Notebook: nanobody designs against a plant endonuclease/exonuclease/phosphatase domain

The target is the endonuclease/exonuclease/phosphatase domain-containing protein from Panicum virgatum (switchgrass), possibly one domain of it. The binder is a nanobody, and both chains are numbered sequentially from their first residue.

Target: MNRSRNILCWNVRGINSQEKWDSIRNKIDESSCAVVCLQETKREHFDMQYIRKFAPRCLDKYDFVPSSGSSGGLLMLWSSSTFDGLVLEKHQFAITATFTSMHNLEVWKLSTIYGPCIEPSRGQFIDWLKNIQIQPIDNWLILGDFNFYRSS

Starting nanobody: QVQLQESGGGLVQAGGSLKLSCTASGLISSLVRMGWFRQIARKKREFVASIRASDGTTNYLDSVKGRFIISRDDAKNTLYLQMNSLKPEDTAVYYCAAVYIIILGGIPELEKYWGQGTQVTVSS

Folding the sequences together gives this model.
Amino acid sequence: MNRSRNILCWNVRGINSQEKWDSIRNKIDESSCAVVCLQETKREHFDMQYIRKFAPRCLDKYDFVPSSGSSGGLLMLWSSSTFDGLVLEKHQFAITATFTSMHNLEVWKLSTIYGPCIEPSRGQFIDWLKNIQIQPIDNWLILGDFNFYRSS
Amino acid sequence: QVQLQESGGGLVQAGGSLKLSCTASGLISSLVRMGWFRQIARKKREFVASIRASDGTTNYLDSVKGRFIISRDDAKNTLYLQMNSLKPEDTAVYYCAAVYIIILGGIPELEKYWGQGTQVTVSS
Repeated sequence: MNRSRNILCWNVRGINSQEKWDSIRNKIDESSCAVVCLQETKREHFDMQYIRKFAPRCLDKYDFVPSSGSSGGLLMLWSSSTFDGLVLEKHQFAITATFTSMHNLEVWKLSTIYGPCIEPSRGQFIDWLKNIQIQPIDNWLILGDFNFYRSS
Repeated sequence: QVQLQESGGGLVQAGGSLKLSCTASGLISSLVRMGWFRQIARKKREFVASIRASDGTTNYLDSVKGRFIISRDDAKNTLYLQMNSLKPEDTAVYYCAAVYIIILGGIPELEKYWGQGTQVTVSS
């Protein structure tokens, strides 16, 4: 059976309890997604043993950005049976990876983000976003929580 | 830059066999995956088979499974497709494709390459 090429993107607001692991597992199972992006993990370290608490074995590849204490954190998971993936860069606010599908060899990029609310990280994030808009890359998907706040 | 060159196509009677080859040359870097695609006239190019470089995992189009065998000789940078029990509907231009990790300005990227194609014609 062919797996979904969909992406689950979710701000989980912590990933440090059994209740949260159960919730995440149920959502991942329902979606059958080959790529899962979690924001606001509030966790500084991941290994595959920990990831197995909430993710199926078919999501066998990962990379992450540690939280800063209880703030932020990003986790990206994917299935090597569906995609060949390469993480290109990591920032406190983003993971960017490139993927190719085993069936059509289409190459695309994914950035998952959790936008910072305070300087200087906010300025760095905005500069990063501006740089993306000047790059002529057609298949770049950007997902996540931008956390923009504006007074009007 | 990587160049892919296919060979081994030709005319064969139904039930016959052909073995296609695809040799990679140029600035060879870390291979991720190679595969075969085919294009029947006036149709979209369709996946036939692929092989992952890291562990040799293969995948096949359902209609060729059991008849076609993909393999690779890493030392020769050569991909093969053994095509057995050929049918007229296998008539197509067969393309080799590969994905490599390349370094562009110090940044790793996945880049896809195609060969020029080789004609396979299966007569009734």

Every structure and every result here is computed, not measured, so whether any of these designs really binds is unknown.

Design 1. Three swaps go into the CDR3 of the starting nanobody: A97D, I101L and P108L. In the parent, A97 only grazes target L105, I101 packs against target L86, and P108 lightly meets L86 and L88. With the three in place, the binder is predicted to underperform the parent by a wide margin, and the parent stays. The model finds no dependable placement, so the new contacts can't be read. One possible factor is D97, which would put a charge beside greasy L105, but the swaps came together and none can be blamed alone.

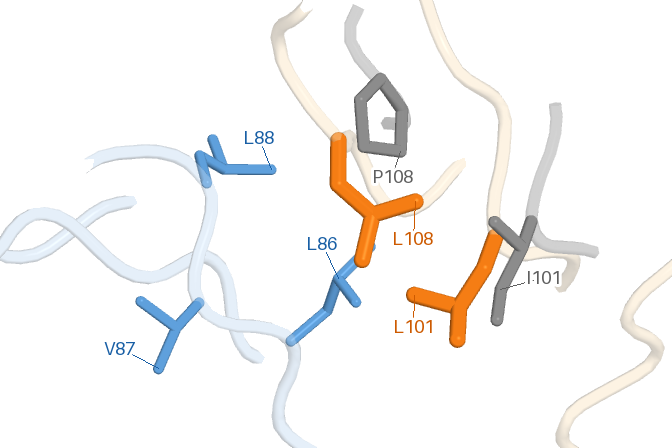
P108L and I101L, laid onto the earlier design's pose, near target L86, V87 and L88; old side chains are gray, new ones orange and target residues blue. Throughout, dashed lines are the polar contacts of just the one model drawn; the description keeps to bonds found in a majority of the models.

Design 2. One swap in CDR1: R33F. R33 forms a salt bridge with target D84 and also packs on M102 and L105. The R33F mutation is predicted to compromise affinity for the target severely, so R33 stays. No trustworthy pose comes back. Phenylalanine is uncharged and cannot pair with D84, which probably accounts for much of the loss.

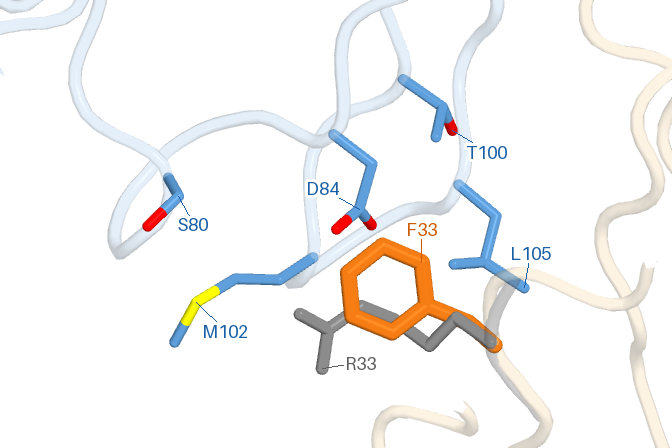
R33F, laid onto the earlier design's pose, near target S80, D84, T100, M102 and L105.

Design 3. One swap near the start of CDR3: V99T. V99 packs on target T100 and L105. With V99T in place, binding to the target is predicted to be weaker than for the parent, which is kept. The pose is too uncertain to list contacts for T99. Threonine is close to valine in size but carries a hydroxyl, so the likely cost is a polar group placed against greasy L105.

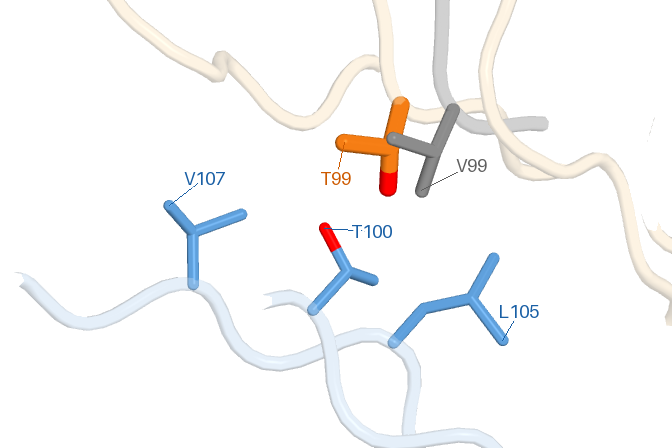
V99T near target T100, L105 and V107.

Design 4. One swap further along CDR3: I107R. I107 has no steady contact with the target. The interaction made by the I107R variant is predicted to gain strength over the parent, and R107 is carried forward. R107 makes no steady contact either. The visible change is elsewhere: N59 in CDR2 now hydrogen-bonds to target H103. How the swap leads to that, or to the better result, the contacts don't show.

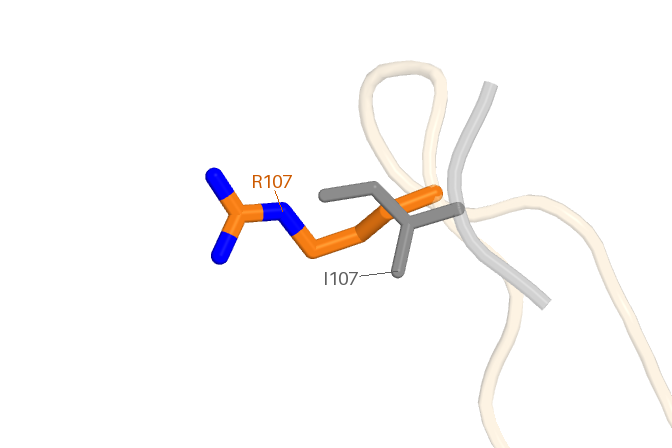
I107R, with no target residue close enough to be drawn.

Design 5. One swap in CDR3, on the parent that now carries R107: L110W. L110 packs on target T98, F99, T100 and V107. With L110W in place, the binder is predicted to fall far short of the parent, and L110 stays. The model is unsure where this variant sits. Tryptophan is much larger than leucine, and the loop around it, as it stands here, may not make room.

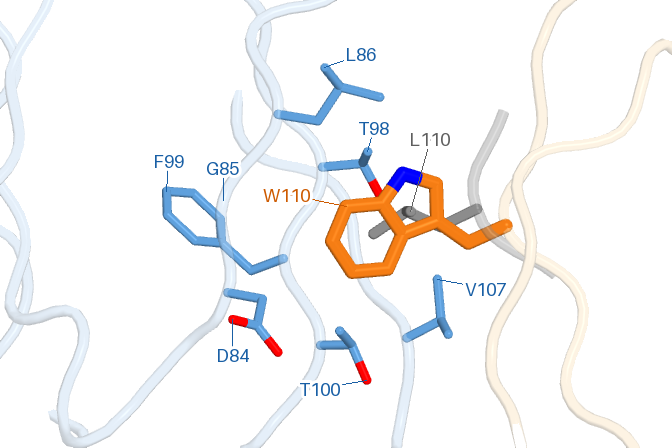
L110W near target D84, G85, L86, T98, F99, T100 and V107.

Design 6. Three swaps: G35A at the end of CDR1, and A97H and K112R in CDR3. G35 and A97 each come only lightly near target L105, while K112 packs on it. The combined mutation is predicted to compromise affinity for the target badly, so all three are dropped. Again there is no reliable pose. G35A and A97H both add bulk at snug positions, which may be the trouble, but the trial can't separate them from K112R.

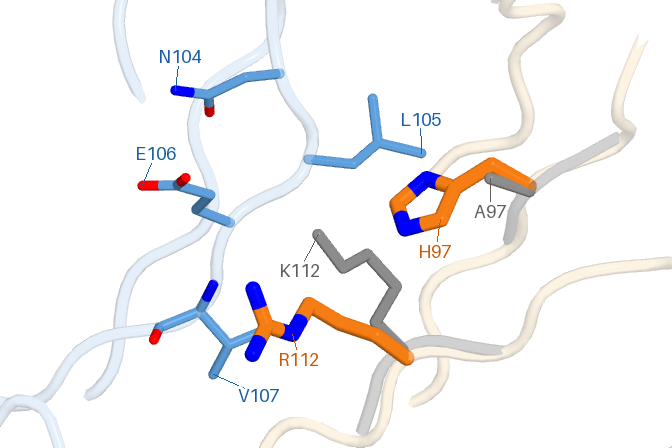
K112R and A97H, laid onto the earlier design's pose, near target N104, L105, E106 and V107.

Design 7. Three swaps in CDR3: P108T, L110W and K112R. P108 grazes target L86 and L88, L110 packs on T98, F99, T100 and V107, and K112 packs on L105. With all three in place, binding to the target is predicted to be stronger than for the parent, and all three are carried forward. T108 packs on L88. W110 keeps the old contacts of L110 and adds D84, G85 and L86. R112 hydrogen-bonds through its side chain to the backbone of N104 and packs on L105 and E106. The N59 bond to H103 and the I101 contact with L86 are lost. The wider reach of W110 probably helps, yet L110W alone fared badly in design 5, so its neighbors seem to matter.

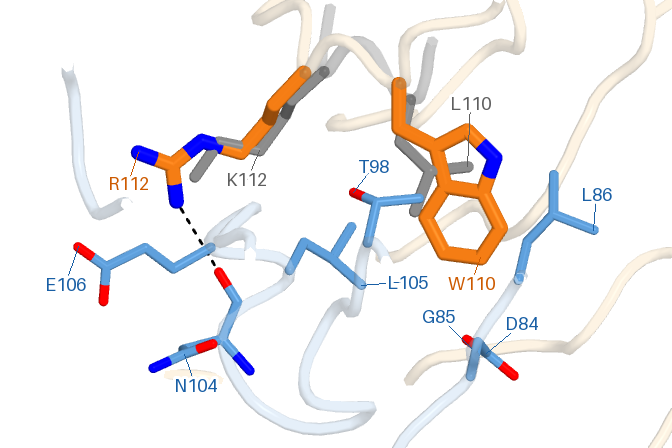
L110W and K112R near target D84, G85, L86, T98, N104, L105 and E106.

Design 8. One swap in CDR3: I101T. In the current parent, I101 no longer has a steady contact with the target. The interaction made by the I101T variant is predicted to gain strength over the parent, and T101 is carried forward. T101 makes no steady contact either, so the interface doesn't explain the gain. Perhaps a polar side chain simply suits a position that has come away from the target better than a greasy one does.

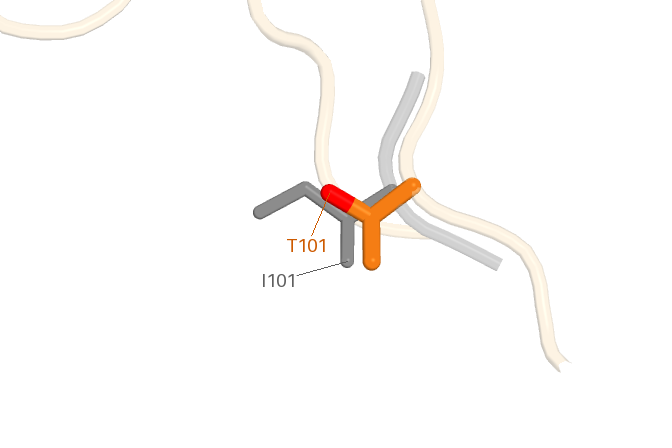
I101T, with no target residue close enough to be drawn.

Design 9. Three swaps: R52V in CDR2, with A97L and E109Q in CDR3. R52 forms a salt bridge with target D84 and hydrogen-bonds through its side chain to the backbone of S80. A97 grazes L105, and E109 forms a salt bridge with target K109. With these in place, the binder is predicted to underperform the parent heavily, and none is kept. No settled pose emerges. R52V and E109Q each remove a charge that was paired, a likely cause, though the shares can't be divided.

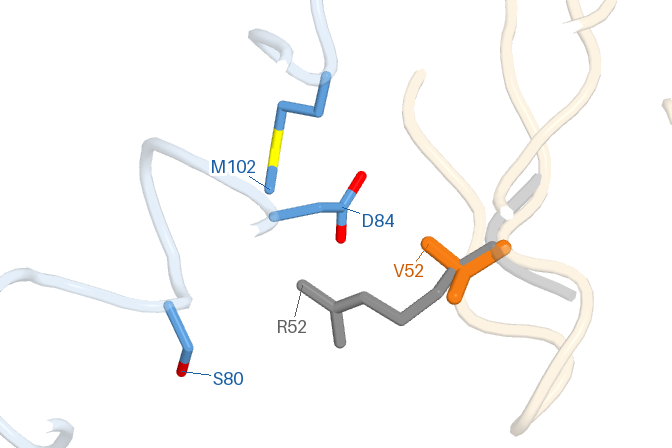
R52V, laid onto the earlier design's pose, near target S80, D84 and M102.

Design 10. One swap in CDR3: E111R. E111 only brushes target V107. The E111R mutation is predicted to spare affinity for the target, and with no gain the parent stays. R111 brushes V107 just as E111 did. Reversing the charge changes little, probably because the side chain takes so small a part in the interface.

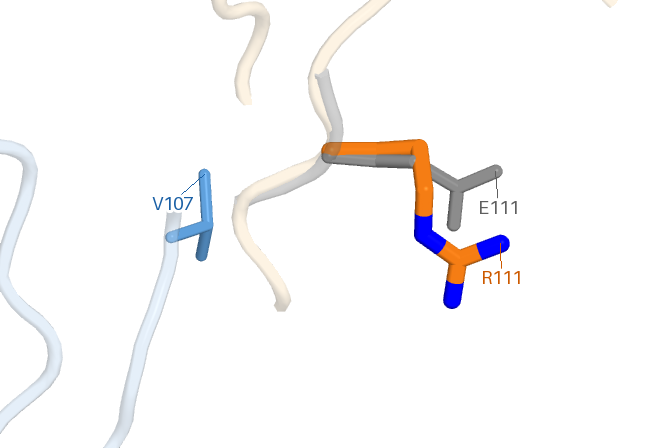
E111R near target V107.

Design 11. One swap in CDR3: L104I. L104 has no steady contact with the target. With L104I in place, binding to the target is predicted to be about the same as for the parent, which is kept. I104 makes no steady contact either. The two side chains are greasy and equal in size, so little change is unsurprising.

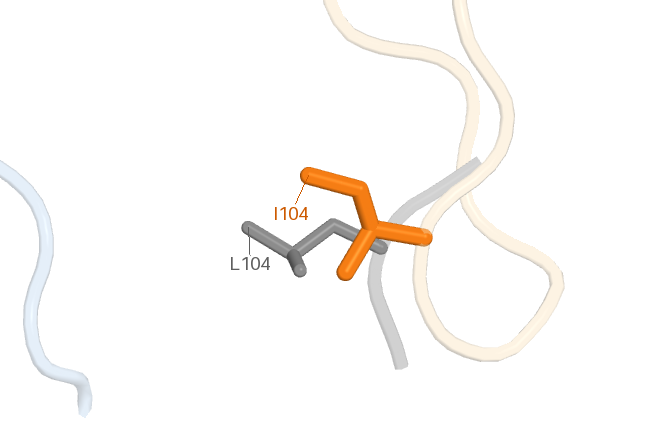
L104I, with no target residue close enough to be drawn.

Design 12. One swap in CDR3: W110L. W110 packs on target D84, G85, L86, T98, F99, T100 and V107. The interaction made by the W110L variant is predicted to lose strength against the parent, so W110 stays. L110 holds T98, F99, T100 and V107 but gives up D84, G85 and L86, and framework residue F37 loses its packing on H103. The smaller side chain probably covers too little of the target. With T108 and R112 present, tryptophan is the better choice here.

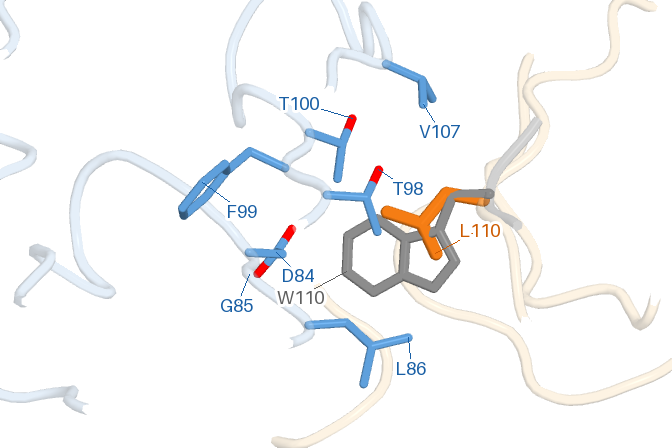
W110L near target D84, G85, L86, T98, F99, T100 and V107.

Design 13. One swap in CDR3: V99S. V99 now packs on target L105 and V107. With V99S in place, the binder is predicted to do much worse than the parent, which stays. The pose is not dependable. Serine is both smaller and more polar than valine, so it likely gives up greasy contact, in line with the milder loss from V99T.

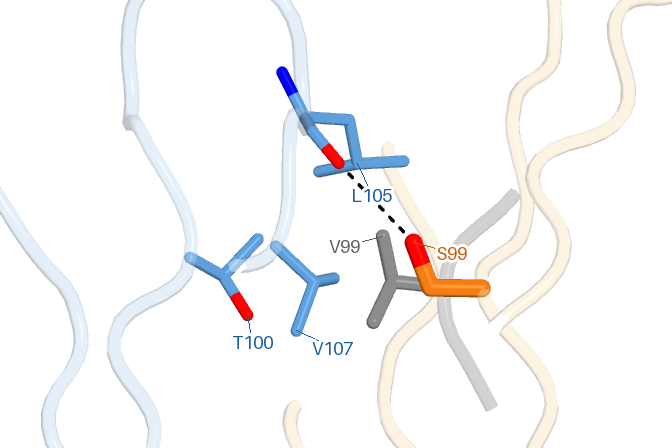
V99S near target T100, L105 and V107.

Design 14. One swap at the end of CDR3: R112W. The side chain of R112 hydrogen-bonds to the backbone of target N104 and packs on L105 and E106. The R112W mutation is predicted to compromise affinity for the target strongly, and R112 is kept. No clear pose is found. Tryptophan is bulky and has no positive charge to offer near E106, which may be why it fails.

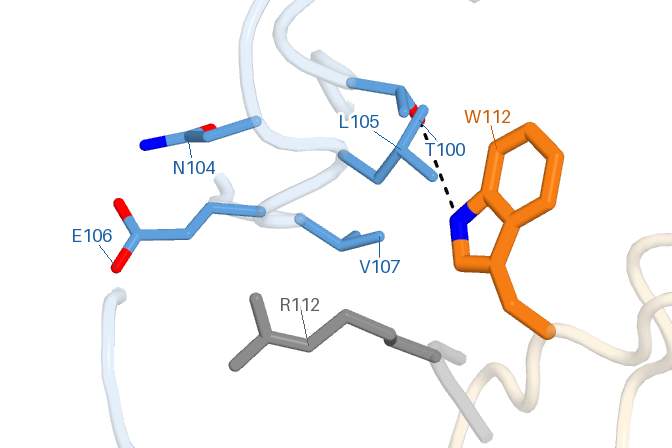
R112W near target T100, N104, L105, E106 and V107.

Design 15. One swap in CDR2: S50T. The side chain of S50 hydrogen-bonds to the backbone of target M102. With S50T in place, binding to the target is predicted to be about the same as for the parent, which stays. T50 touches M102 and L105 only lightly, and the hydrogen bond is no longer listed. That bond is probably worth little to the whole.

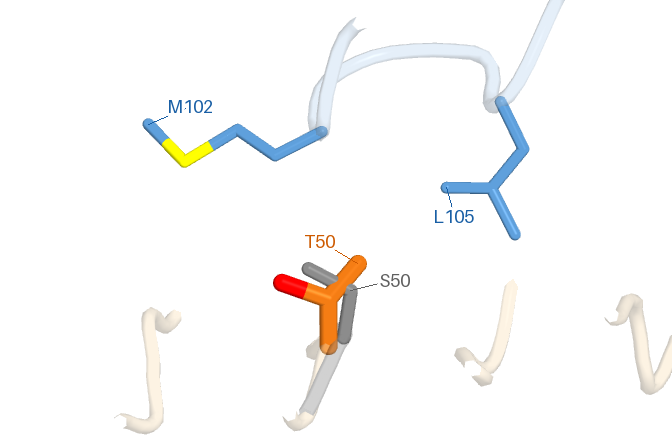
S50T near target M102 and L105.

Design 16. Three swaps in CDR3: T108P, W110N and R112S. T108 packs on target L88, W110 covers the stretch from D84 to L86 along with T98, F99, T100 and V107, and R112 holds the N104 backbone, L105 and E106. The interaction made by this variant is predicted to lose a great deal of strength against the parent, and none of the swaps is kept. No firm pose results. Asparagine and serine are much smaller than the side chains they replace, so lost coverage is a fair guess, shared among the three.

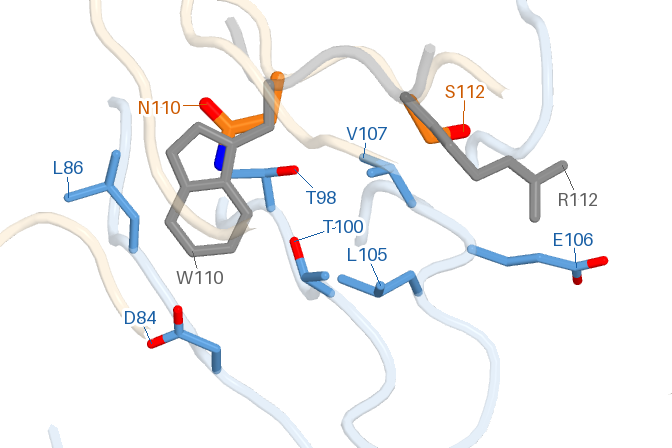
W110N and R112S near target D84, L86, T98, T100, L105, E106 and V107.

Design 17. Three swaps: R33K in CDR1, with W110F and R112Q in CDR3. R33 pairs with target D84 and packs on M102 and L105, while W110 and R112 hold the contacts given for design 16. With these in place, the binder is predicted to underperform the parent by a wide margin, and the parent stands. Yet much of the interface survives. K33 keeps the salt bridge with D84, packs on T100 and L105, and hydrogen-bonds through its side chain to the backbone of S101. F110 reaches every residue W110 did. Q112 hydrogen-bonds to the backbone of L105 but no longer packs on L105 or E106, and T108 loses L88. These losses look too small to explain the full drop.

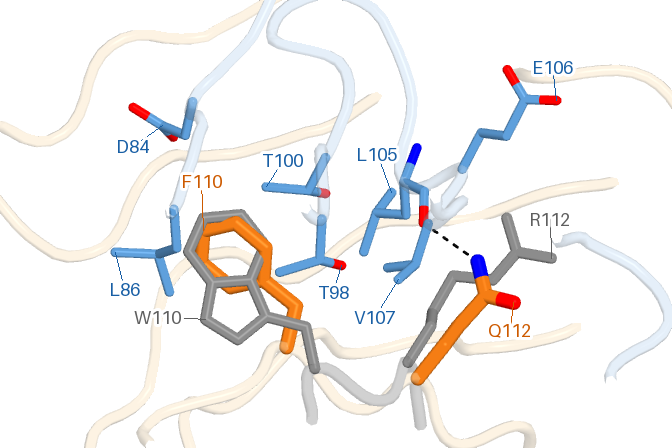
W110F and R112Q near target D84, L86, T98, T100, L105, E106 and V107.

The best design overall is the one from design 8, carrying I101T, I107R, P108T, L110W and K112R. It is predicted to bind far better than the starting nanobody.

Final nanobody: QVQLQESGGGLVQAGGSLKLSCTASGLISSLVRMGWFRQIARKKREFVASIRASDGTTNYLDSVKGRFIISRDDAKNTLYLQMNSLKPEDTAVYYCAAVYTIILGGRTEWERYWGQGTQVTVSS

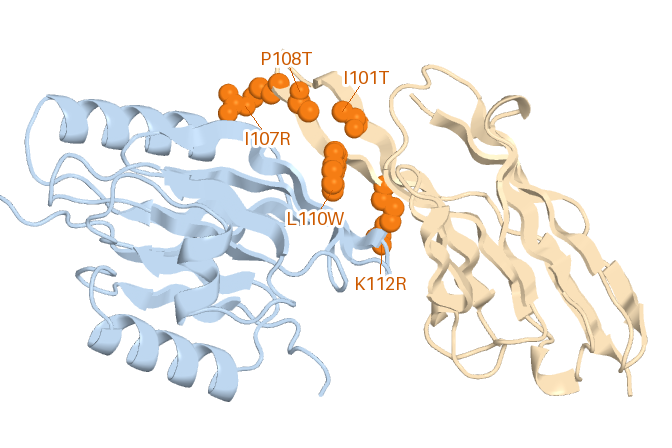
The whole final complex, with the target pale blue, the binder pale orange and the side chains that differ from the start shown as orange spheres.

What this target wants, as far as the predictions go, is a binder that pairs charge at D84 and lays greasy or aromatic surface along its strands. At position 33 they favor arginine: phenylalanine alone fails badly, and lysine fails in a group despite keeping the salt bridge. R52, which also pairs with D84, and E109, which pairs with target K109, look worth keeping, though each was tested only in a failing group. Position 99 wants a compact greasy side chain, since threonine costs something and serine costs more. Position 110 favors tryptophan when T108 and R112 accompany it; without them it fails, and with them leucine is weaker. Position 112 favors arginine over tryptophan, while serine and glutamine failed only in company. Position 97 is best left as small alanine, because aspartate, histidine and leucine all appeared in failing groups, though none was tried alone. Positions 50, 104 and 111 tolerate the single swaps tried. At 101 and 107, which lack steady contact in the final design, polar or charged side chains are favored over isoleucine for reasons the contacts don't reveal. The changes to avoid are those that strip charge facing D84, put polar groups at 99, or alter 110 without regard to its neighbors.